The target was a HepT-like domain-containing protein from Microcystis, and the binder was a nanobody.

Target sequence: MTNLSIQDRINQELNKIFQALQQLEIFLRELSHQSNVMYQNALINSIALNLHGVYTGIERIFEAIAKKIDQRFPTGDKWHRDLLEQMSVDIPRVRKAVITEETRLILDELRRFRQIED

Starting nanobody: QVQLQESGGGLVAAGGSLRLSCAASGNTSNIFAMGWYRQAPGKERELVASITYDGSTFYADSVKGRFTISRDNAKNTVYLAMASLKPEDTAVYYCAADDRFALLDLGPFLFGGRYWGQGTQVTVSS

In silico complex, binder last:
Amino acid sequence: MTNLSIQDRINQELNKIFQALQQLEIFLRELSHQSNVMYQNALINSIALNLHGVYTGIERIFEAIAKKIDQRFPTGDKWHRDLLEQMSVDIPRVRKAVITEETRLILDELRRFRQIED
Amino acid sequence: QVQLQESGGGLVAAGGSLRLSCAASGNTSNIFAMGWYRQAPGKERELVASITYDGSTFYADSVKGRFTISRDNAKNTVYLAMASLKPEDTAVYYCAADDRFALLDLGPFLFGGRYWGQGTQVTVSS
């Protein structure tokens, strides 16, 4: 049985996130040069899939930080939004903010987009 | 706060080989990934290859089987071994680095938080 430390768990998710972000970079560049509607739609679908993967990977990391570092996980029907807020603030004597307010807003848009696409 | 220095570029005949190096200095402890981008005249900068802290690699389809990225963590240096070079590989090659916090904050891809070197010219003559 392999036990993963929080650091190893975060790094594994970061590998997946990094890979998805690189795919996004490639697909966005290809989309900007594509005039064929069928290929554009294929690229848009690939972009959406990778955006979903980026958001999901980030949320998993935030869940791990909240549980193992902050030792406080938001509850209730808005816990996804509350988790993003928790990651955007300093927790005195525990840790600095993980993301900026600007990034929190973008991730909140991706969260809503994910739910629409589901 | 991270500085990247490329070396190893030059002029080479088609079919030849070159090895690029990129040394990172400064606050390097949180570097998660390093990689190579290239920009040919009149074209956009494109990803060539990347390597993460644990050795996972990625290659653009155009260079698979010809280029190899590797790292020396003790020296904070990445290498790009380029073989079977073609005239279309002619470009300025840039080293890039991403740290863990910038990746979580989406900085490198949305807000320009990626570290870049100054670039090194590779010219492949026919």

Every structure and every verdict on binding here came from computer prediction; nothing was measured.

Once F109M was introduced into CDR3, the nanobody became a weaker binder by prediction. Residues are counted straight along each chain, not by an antibody scheme. In the starting design, the first template, binder Phe109 lay against the target's Leu21 and Glu25; Met109 kept only Leu21. Nearby, binder Leu104 lost Val98 of the target, and a backbone hydrogen bond to the target's Thr103 passed from binder Asp105 to binder Gly107. Losing the aromatic ring probably cost contact. Replacements were carried forward only when the mutant was predicted to beat the template, so Phe109 stayed.

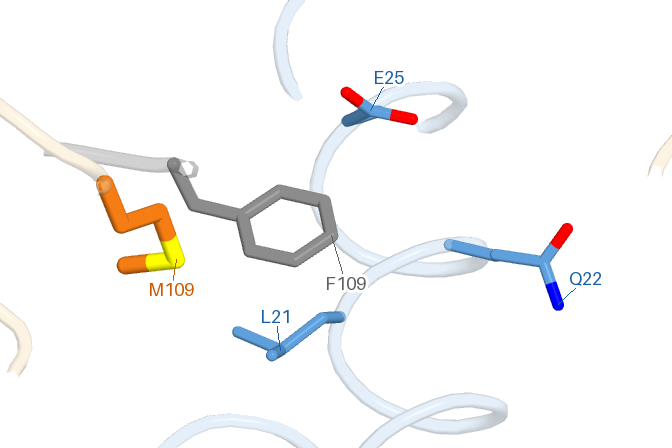
F109M in close-up, with the old side chain in gray, the new one in orange and the target's Leu21, Gln22 and Glu25 in blue. Each close-up shows one of several predicted models, with close polar atoms joined by dashes; a bond that most other predictions lack is treated as absent in the text.

In the F32L variant, the binder's predicted hold on the target was far weaker. Phe32, in CDR1, had rested against the target's Leu14, Asn15 and Phe18. With Leu32 the model could not place the binder reliably, so no new contacts can be read. Leucine is also hydrophobic, but it is smaller and has no ring, which may be why it could not stand in. The template kept Phe32.

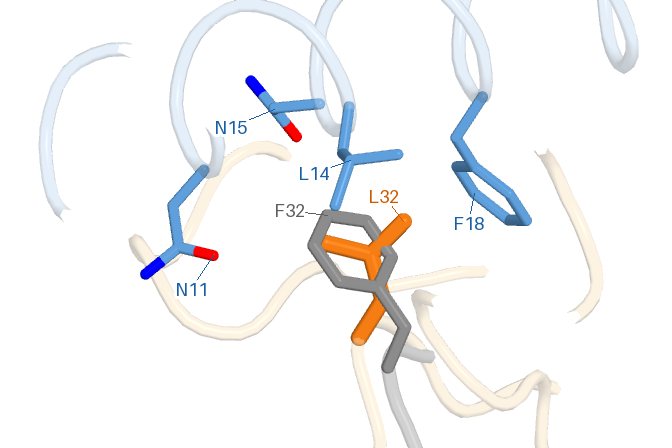
F32L in close-up, with the target's Asn11, Leu14, Asn15 and Phe18.

The D105N form of the binder was predicted to grip the target more tightly. This CDR3 residue faced the target's loop. Asp105 had touched Ile99 and Thr100, with side-chain hydrogen bonds to the backbone of Thr100 and to the side chains of Thr100 and Thr103. Asn105 bonded through its side chain to the backbone of Val98 and Thr100 and to Thr103, and lay against Ile99 and Thr103. The residue's own backbone bond to Thr103 persisted. Binder Leu104, Leu106 and Phe111 each gave up a target contact. A neutral, polar side chain apparently suited this loop better than a charged one. The template now carried D105N.

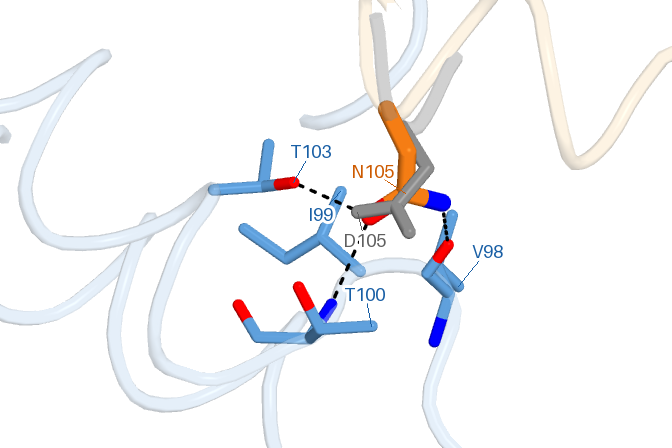
D105N in close-up, with the target's Val98, Ile99, Thr100 and Thr103.

When A33M and L106F were put into the binder together, predicted affinity for the target fell sharply. Met33, in CDR1, still touched the target's Phe18, as Ala33 had. In CDR3, Leu106 had made only light contact with a hydrophobic group that included Leu21, Ile58 and Leu107, and Phe106 held nothing steadily. The binder shifted, and framework contacts went with it: Tyr37's hydrogen bond to Glu25, Glu44's salt bridge with Arg29, and Leu47's contact with Gln22. Added bulk may have forced the shift, but the pair cannot be separated. Neither replacement was kept.

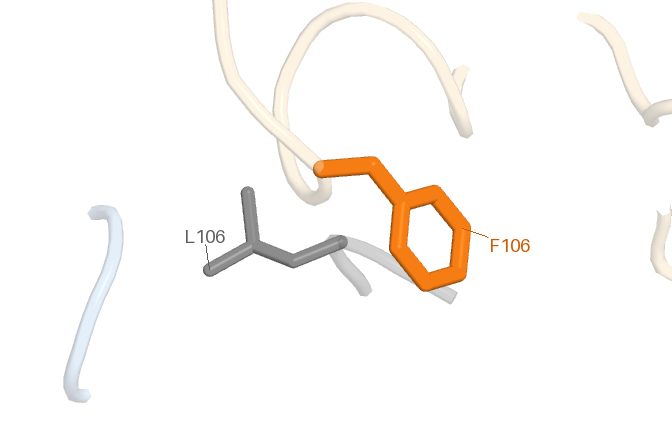
L106F in close-up, with the old binder laid onto the new pose and no target residue near enough to be drawn.

Per the model, binding after L106V, relative to the template, moved sharply downward. Val106 still brushed the target's Leu21, Val54 and Ile58 but no longer reached Ile106, Leu107 or Leu110. Binder Asn105 also lost its bond to the backbone of Val98 and its contact with Ile99. Valine is shorter than leucine, which probably explains the lost reach. Leu106 remained.

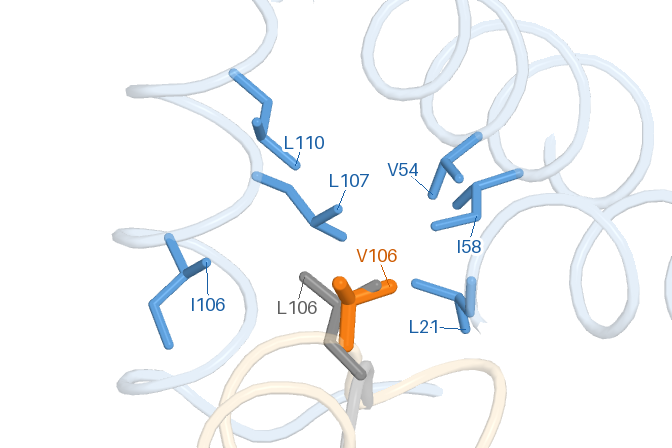
L106V in close-up, with the target's Leu21, Val54, Ile58, Ile106, Leu107 and Leu110.

The binder bearing F32V and A33R underperformed the template by a wide margin in the predictions. In the template, Phe32 covered the target's Asn11, Leu14, Asn15 and Phe18, while Ala33 sat against Phe18. The mutant had no dependable placement. A smaller residue at 32 and a large, charged one at 33 both look ill-suited to this mostly hydrophobic patch, though the trial cannot say which did more harm. Both original residues stayed.

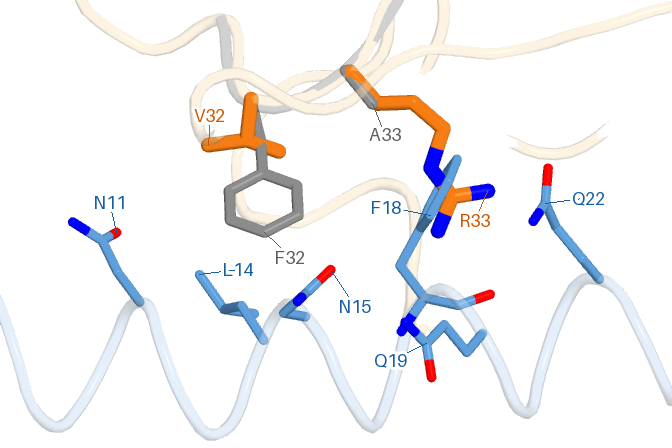
F32V and A33R in close-up, with the mutant laid onto the template's pose and the target's Asn11, Leu14, Asn15, Phe18, Gln19 and Gln22.

Once F58A was introduced, the nanobody became a far weaker binder, according to the model. Phe58, in CDR2, had covered the target's Gln22 and Ile26. Ala58 touched nothing steadily, and the whole binder settled in a different pose. Alanine is probably too small to fill the space the aromatic ring had occupied. Phe58 was retained.

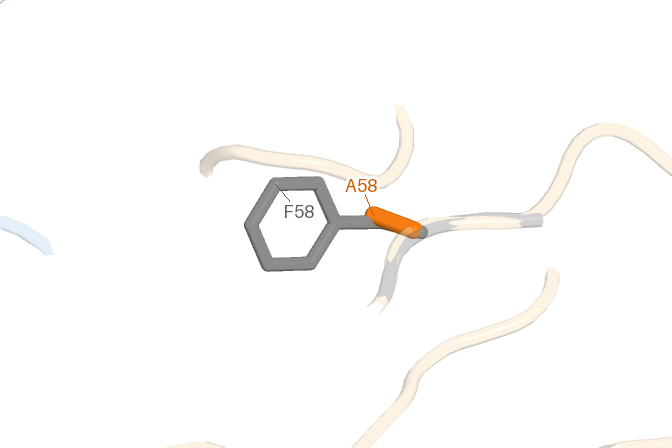
F58A in close-up, with the old binder laid onto the new pose and no target residue near enough to be drawn.

In the variant with S50G and L104G, the binder's predicted hold on the target was far weaker. Ser50, in CDR2, had touched Phe18 and hydrogen-bonded to Gln22; Leu104, in CDR3, had sat against Leu14 and Ile61. Glycine has no side chain to make such contacts, and the model gave no trustworthy pose. The shares of the two replacements remained unknown, and the template was unchanged.

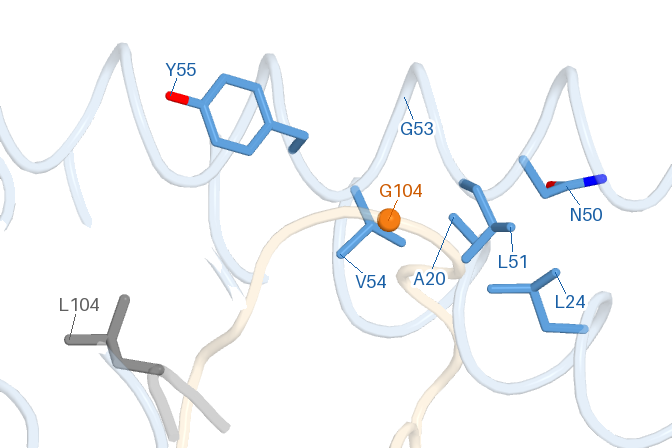
L104G in close-up, with the mutant laid onto the template's pose and target residues including Leu24, Asn50, Leu51, Val54 and Tyr55.

The form of the binder with Y53Q and D54L was predicted to grip the target much less tightly. In CDR2, Tyr53 had lain against the target's Asn11, while Asp54 had only grazed Asn15. Again the binder could not be positioned with confidence. The double mutant gave up an aromatic ring and a negative charge, and could not show which mattered. Neither replacement was adopted.

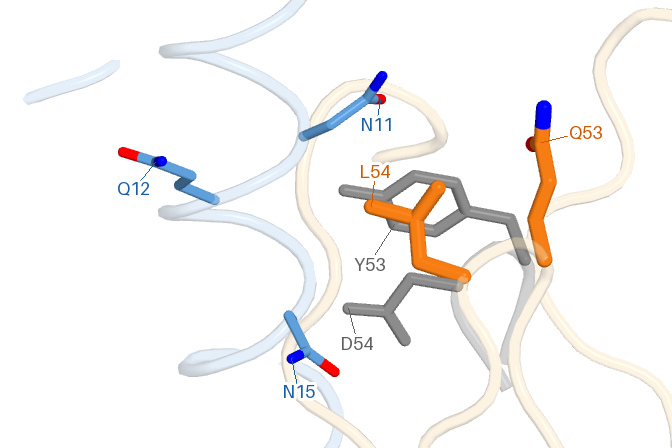
Y53Q and D54L in close-up, with the mutant laid onto the template's pose and the target's Asn11, Gln12 and Asn15.

When L104D was put into the binder, predicted affinity for the target fell steeply. This replacement tested position 104 alone. Leu104 had nestled against Leu14 and Ile61, both hydrophobic, and Asp104 left the model without a reliable pose. A negative charge is poorly matched to such neighbors, the likely reason for the drop. Leu104 stayed.

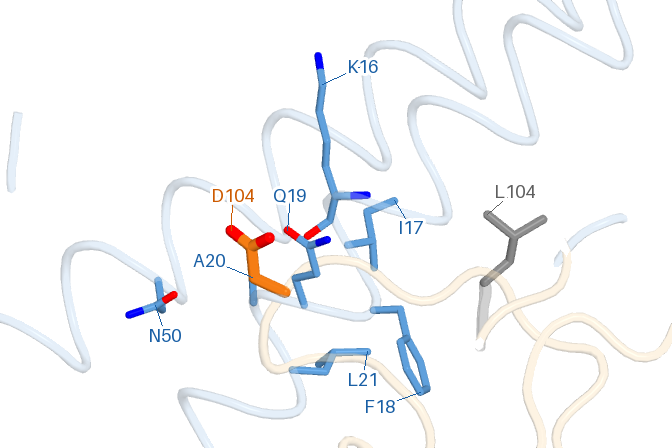
L104D in close-up, with the mutant laid onto the template's pose and target residues including Lys16, Ile17, Phe18, Leu21 and Asn50.

Per the model, binding after D54L, relative to the template, moved sharply downward. Here the replacement stood without Y53Q, so it was damaging by itself, and the part played by Tyr53 stayed open. Asp54 had made only slight contact with the target's Asn15, too little to explain so large an effect. The template kept Asp54.

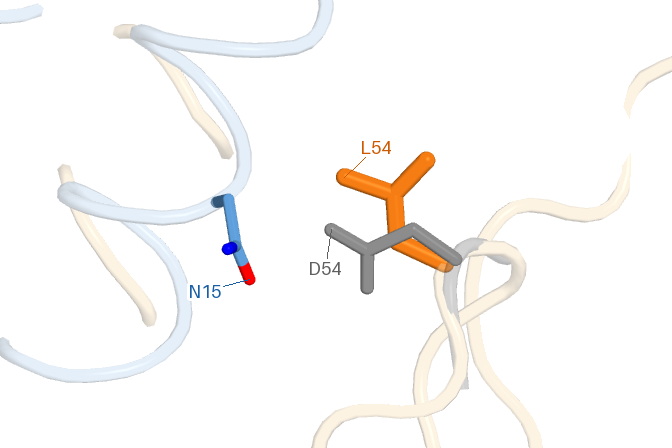
D54L in close-up, with the mutant laid onto the template's pose and the target's Asn15.

The binder bearing F58Y and N105H underperformed the template badly in the predictions. Phe58 had covered Gln22 and Ile26, and Asn105 had held the target's loop through its bonds to Val98, Thr100 and Thr103. No confident placement emerged for the mutant. Tyrosine adds a hydroxyl to the ring and histidine is bulkier than asparagine; either might have disturbed the fit, and the trial does not separate them. Phe58 and Asn105 both remained.

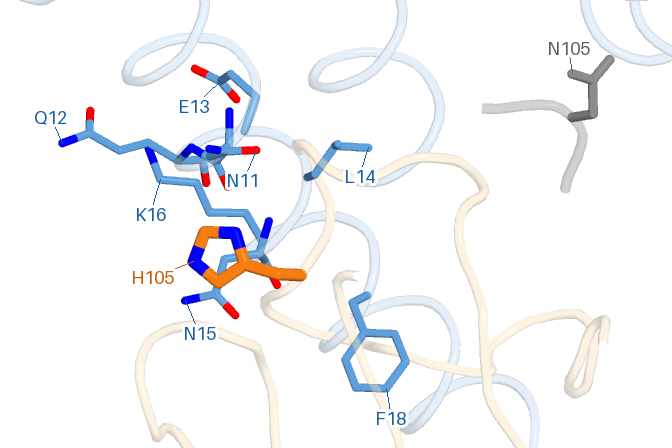
N105H in close-up, with the mutant laid onto the template's pose and target residues including Asn11, Leu14, Asn15 and Phe18.

Once D54G was introduced, the nanobody became a far weaker binder by prediction. As with leucine here, the pose was lost. Glycine and leucine differ greatly in size, but both lack aspartate's charge and polarity, so that may be what counted. The faint contact with the target's Asn15 still does not account for the size of the loss. Asp54 stayed in place.

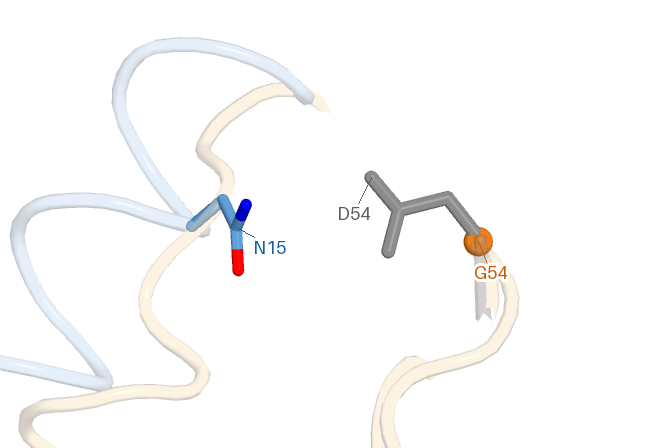
D54G in close-up, with the mutant laid onto the template's pose and the target's Asn15.

In the L106Y variant, the binder's predicted hold on the target was far weaker. Leu106's light contacts were with the target's Leu21, Val54, Ile58, Ile106, Leu107 and Leu110, all hydrophobic. The mutant had no reliable pose. Tyrosine is larger than leucine and carries a polar hydroxyl, either of which could sit badly there. The template still had Leu106.

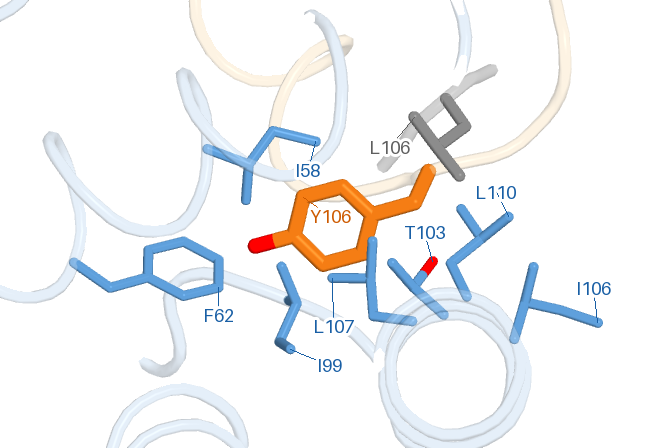
L106Y in close-up, with the mutant laid onto the template's pose and target residues including Ile58, Phe62, Thr103, Ile106 and Leu107.

The L103I form of the binder was predicted to grip the target more tightly. In CDR3, Leu103 had touched Leu14 and Phe18; Ile103 kept both and added Ile17. Binder Phe109 also picked up Leu24 and Leu28. Isoleucine has the same size and hydrophobic character as leucine but a different shape, which probably fit these neighbors a little better. L103I joined D105N in the template.

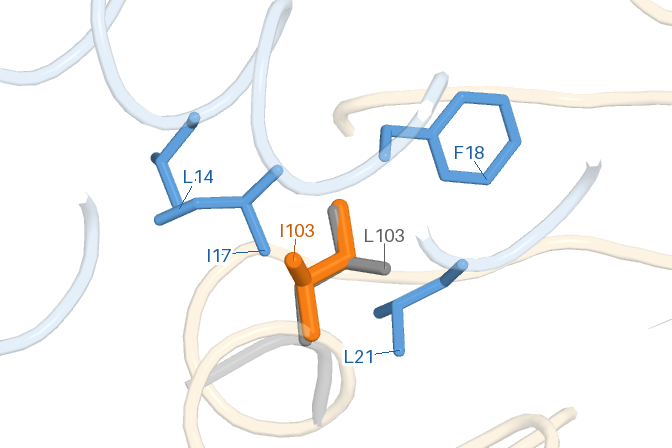
L103I in close-up, with the target's Leu14, Ile17, Phe18 and Leu21.

When S50L and F101M were put into the binder, predicted affinity for the target fell. Leu50 kept Ser50's contact with Phe18 but lost its hydrogen bond to Gln22, as expected of a nonpolar side chain. In CDR3, Phe101 had touched Val98 and Thr100, and Met101 kept only Val98. Binder Asn105 also lost its bond to Thr100. The replacements came together, so the blame cannot be divided, and neither was carried forward.

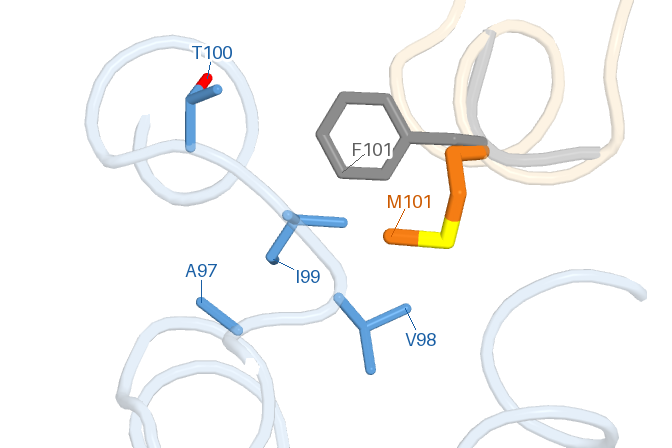
F101M in close-up, with the target's Ala97, Val98, Ile99 and Thr100.

Per the model, binding after F32L and R100L, relative to the template, moved sharply downward. Phe32 had lain against Asn11, Leu14 and Asn15, while Arg100, in CDR3, had hydrogen-bonded to Asn11 and rested on Leu14. The pose was again unreliable. F32L alone had done similar damage in the starting design, so the effect of R100L, which removed a charged, polar group, remained unclear. Both original residues stayed.

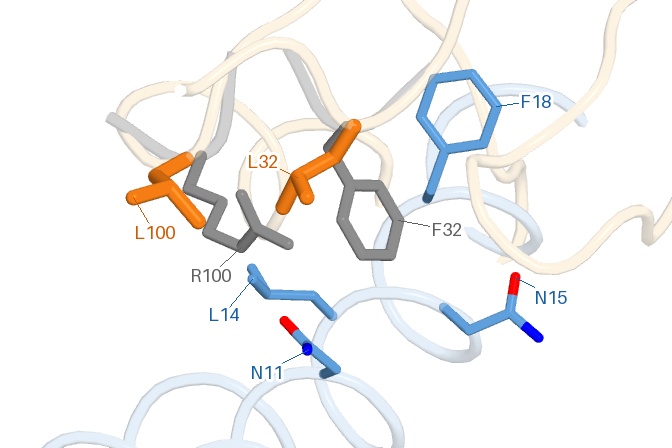
F32L and R100L in close-up, with the mutant laid onto the template's pose and the target's Asn11, Leu14, Asn15 and Phe18.

The binder bearing S50T and P108G outperformed the template in the predictions. Thr50 kept the hydrogen bond to Gln22 and the contact with Phe18, and now also lay against Gln22. In CDR3, Pro108 had touched Leu21, and Gly108 held nothing steadily. Binder Glu44 gained a hydrogen bond to His33, and Leu47 reached Ile26. Threonine keeps serine's hydroxyl and adds a methyl group, a plausible source of the extra contact, but the benefit cannot be assigned to either replacement. Both entered the template.

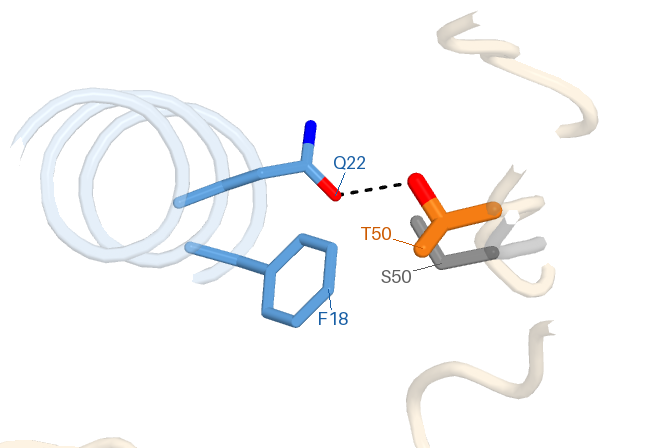
S50T in close-up, with the target's Phe18 and Gln22.

That mutant was the overall best, predicted to bind far better than the starting design. It carried S50T, L103I, D105N and P108G.

Final nanobody: QVQLQESGGGLVAAGGSLRLSCAASGNTSNIFAMGWYRQAPGKERELVATITYDGSTFYADSVKGRFTISRDNAKNTVYLAMASLKPEDTAVYYCAADDRFAILNLGGFLFGGRYWGQGTQVTVSS

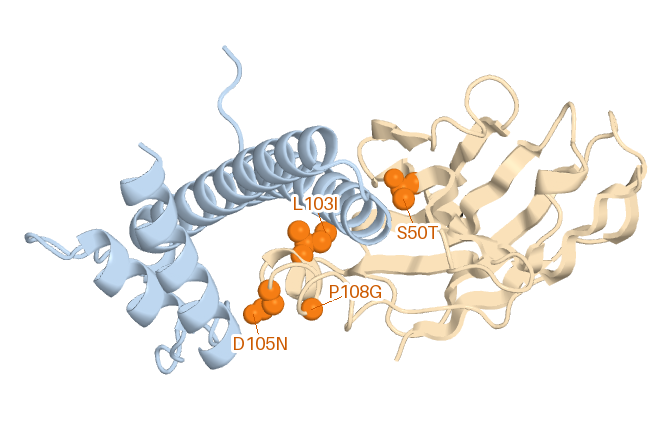
The whole final complex, with the target in pale blue, the binder in pale orange and the side chains that differ from the start as orange spheres.

Taken together, the predictions favored a binder that set hydrophobic side chains against the target's helices and polar ones against its loop. Position 32 favored phenylalanine: leucine failed there alone, and valine failed alongside A33R. Position 58 also favored phenylalanine over alanine, with tyrosine doubtful because it was tried only beside N105H. Position 104 called for a hydrophobic residue and did not tolerate aspartate. Position 106 favored leucine itself, since valine and tyrosine each failed alone and phenylalanine failed in a pair. At 103, isoleucine improved on leucine.

Polar positions were just as particular. Asparagine at 105 improved on aspartate against the loop around Val98 to Thr103. A small residue with a hydroxyl looked best at 50, where it could bond to Gln22, though every test there was paired. Aspartate at 54 was worth keeping, for reasons the contacts left unexplained. In the final model, Glu44 and Glu46 formed salt bridges with the target's Arg29, and Arg114 formed one with Glu25; these were never tested by replacement, but keeping them seemed prudent. The things to avoid were charge among the hydrophobic contacts, shortened side chains at 58 and 106, and extra bulk at 106.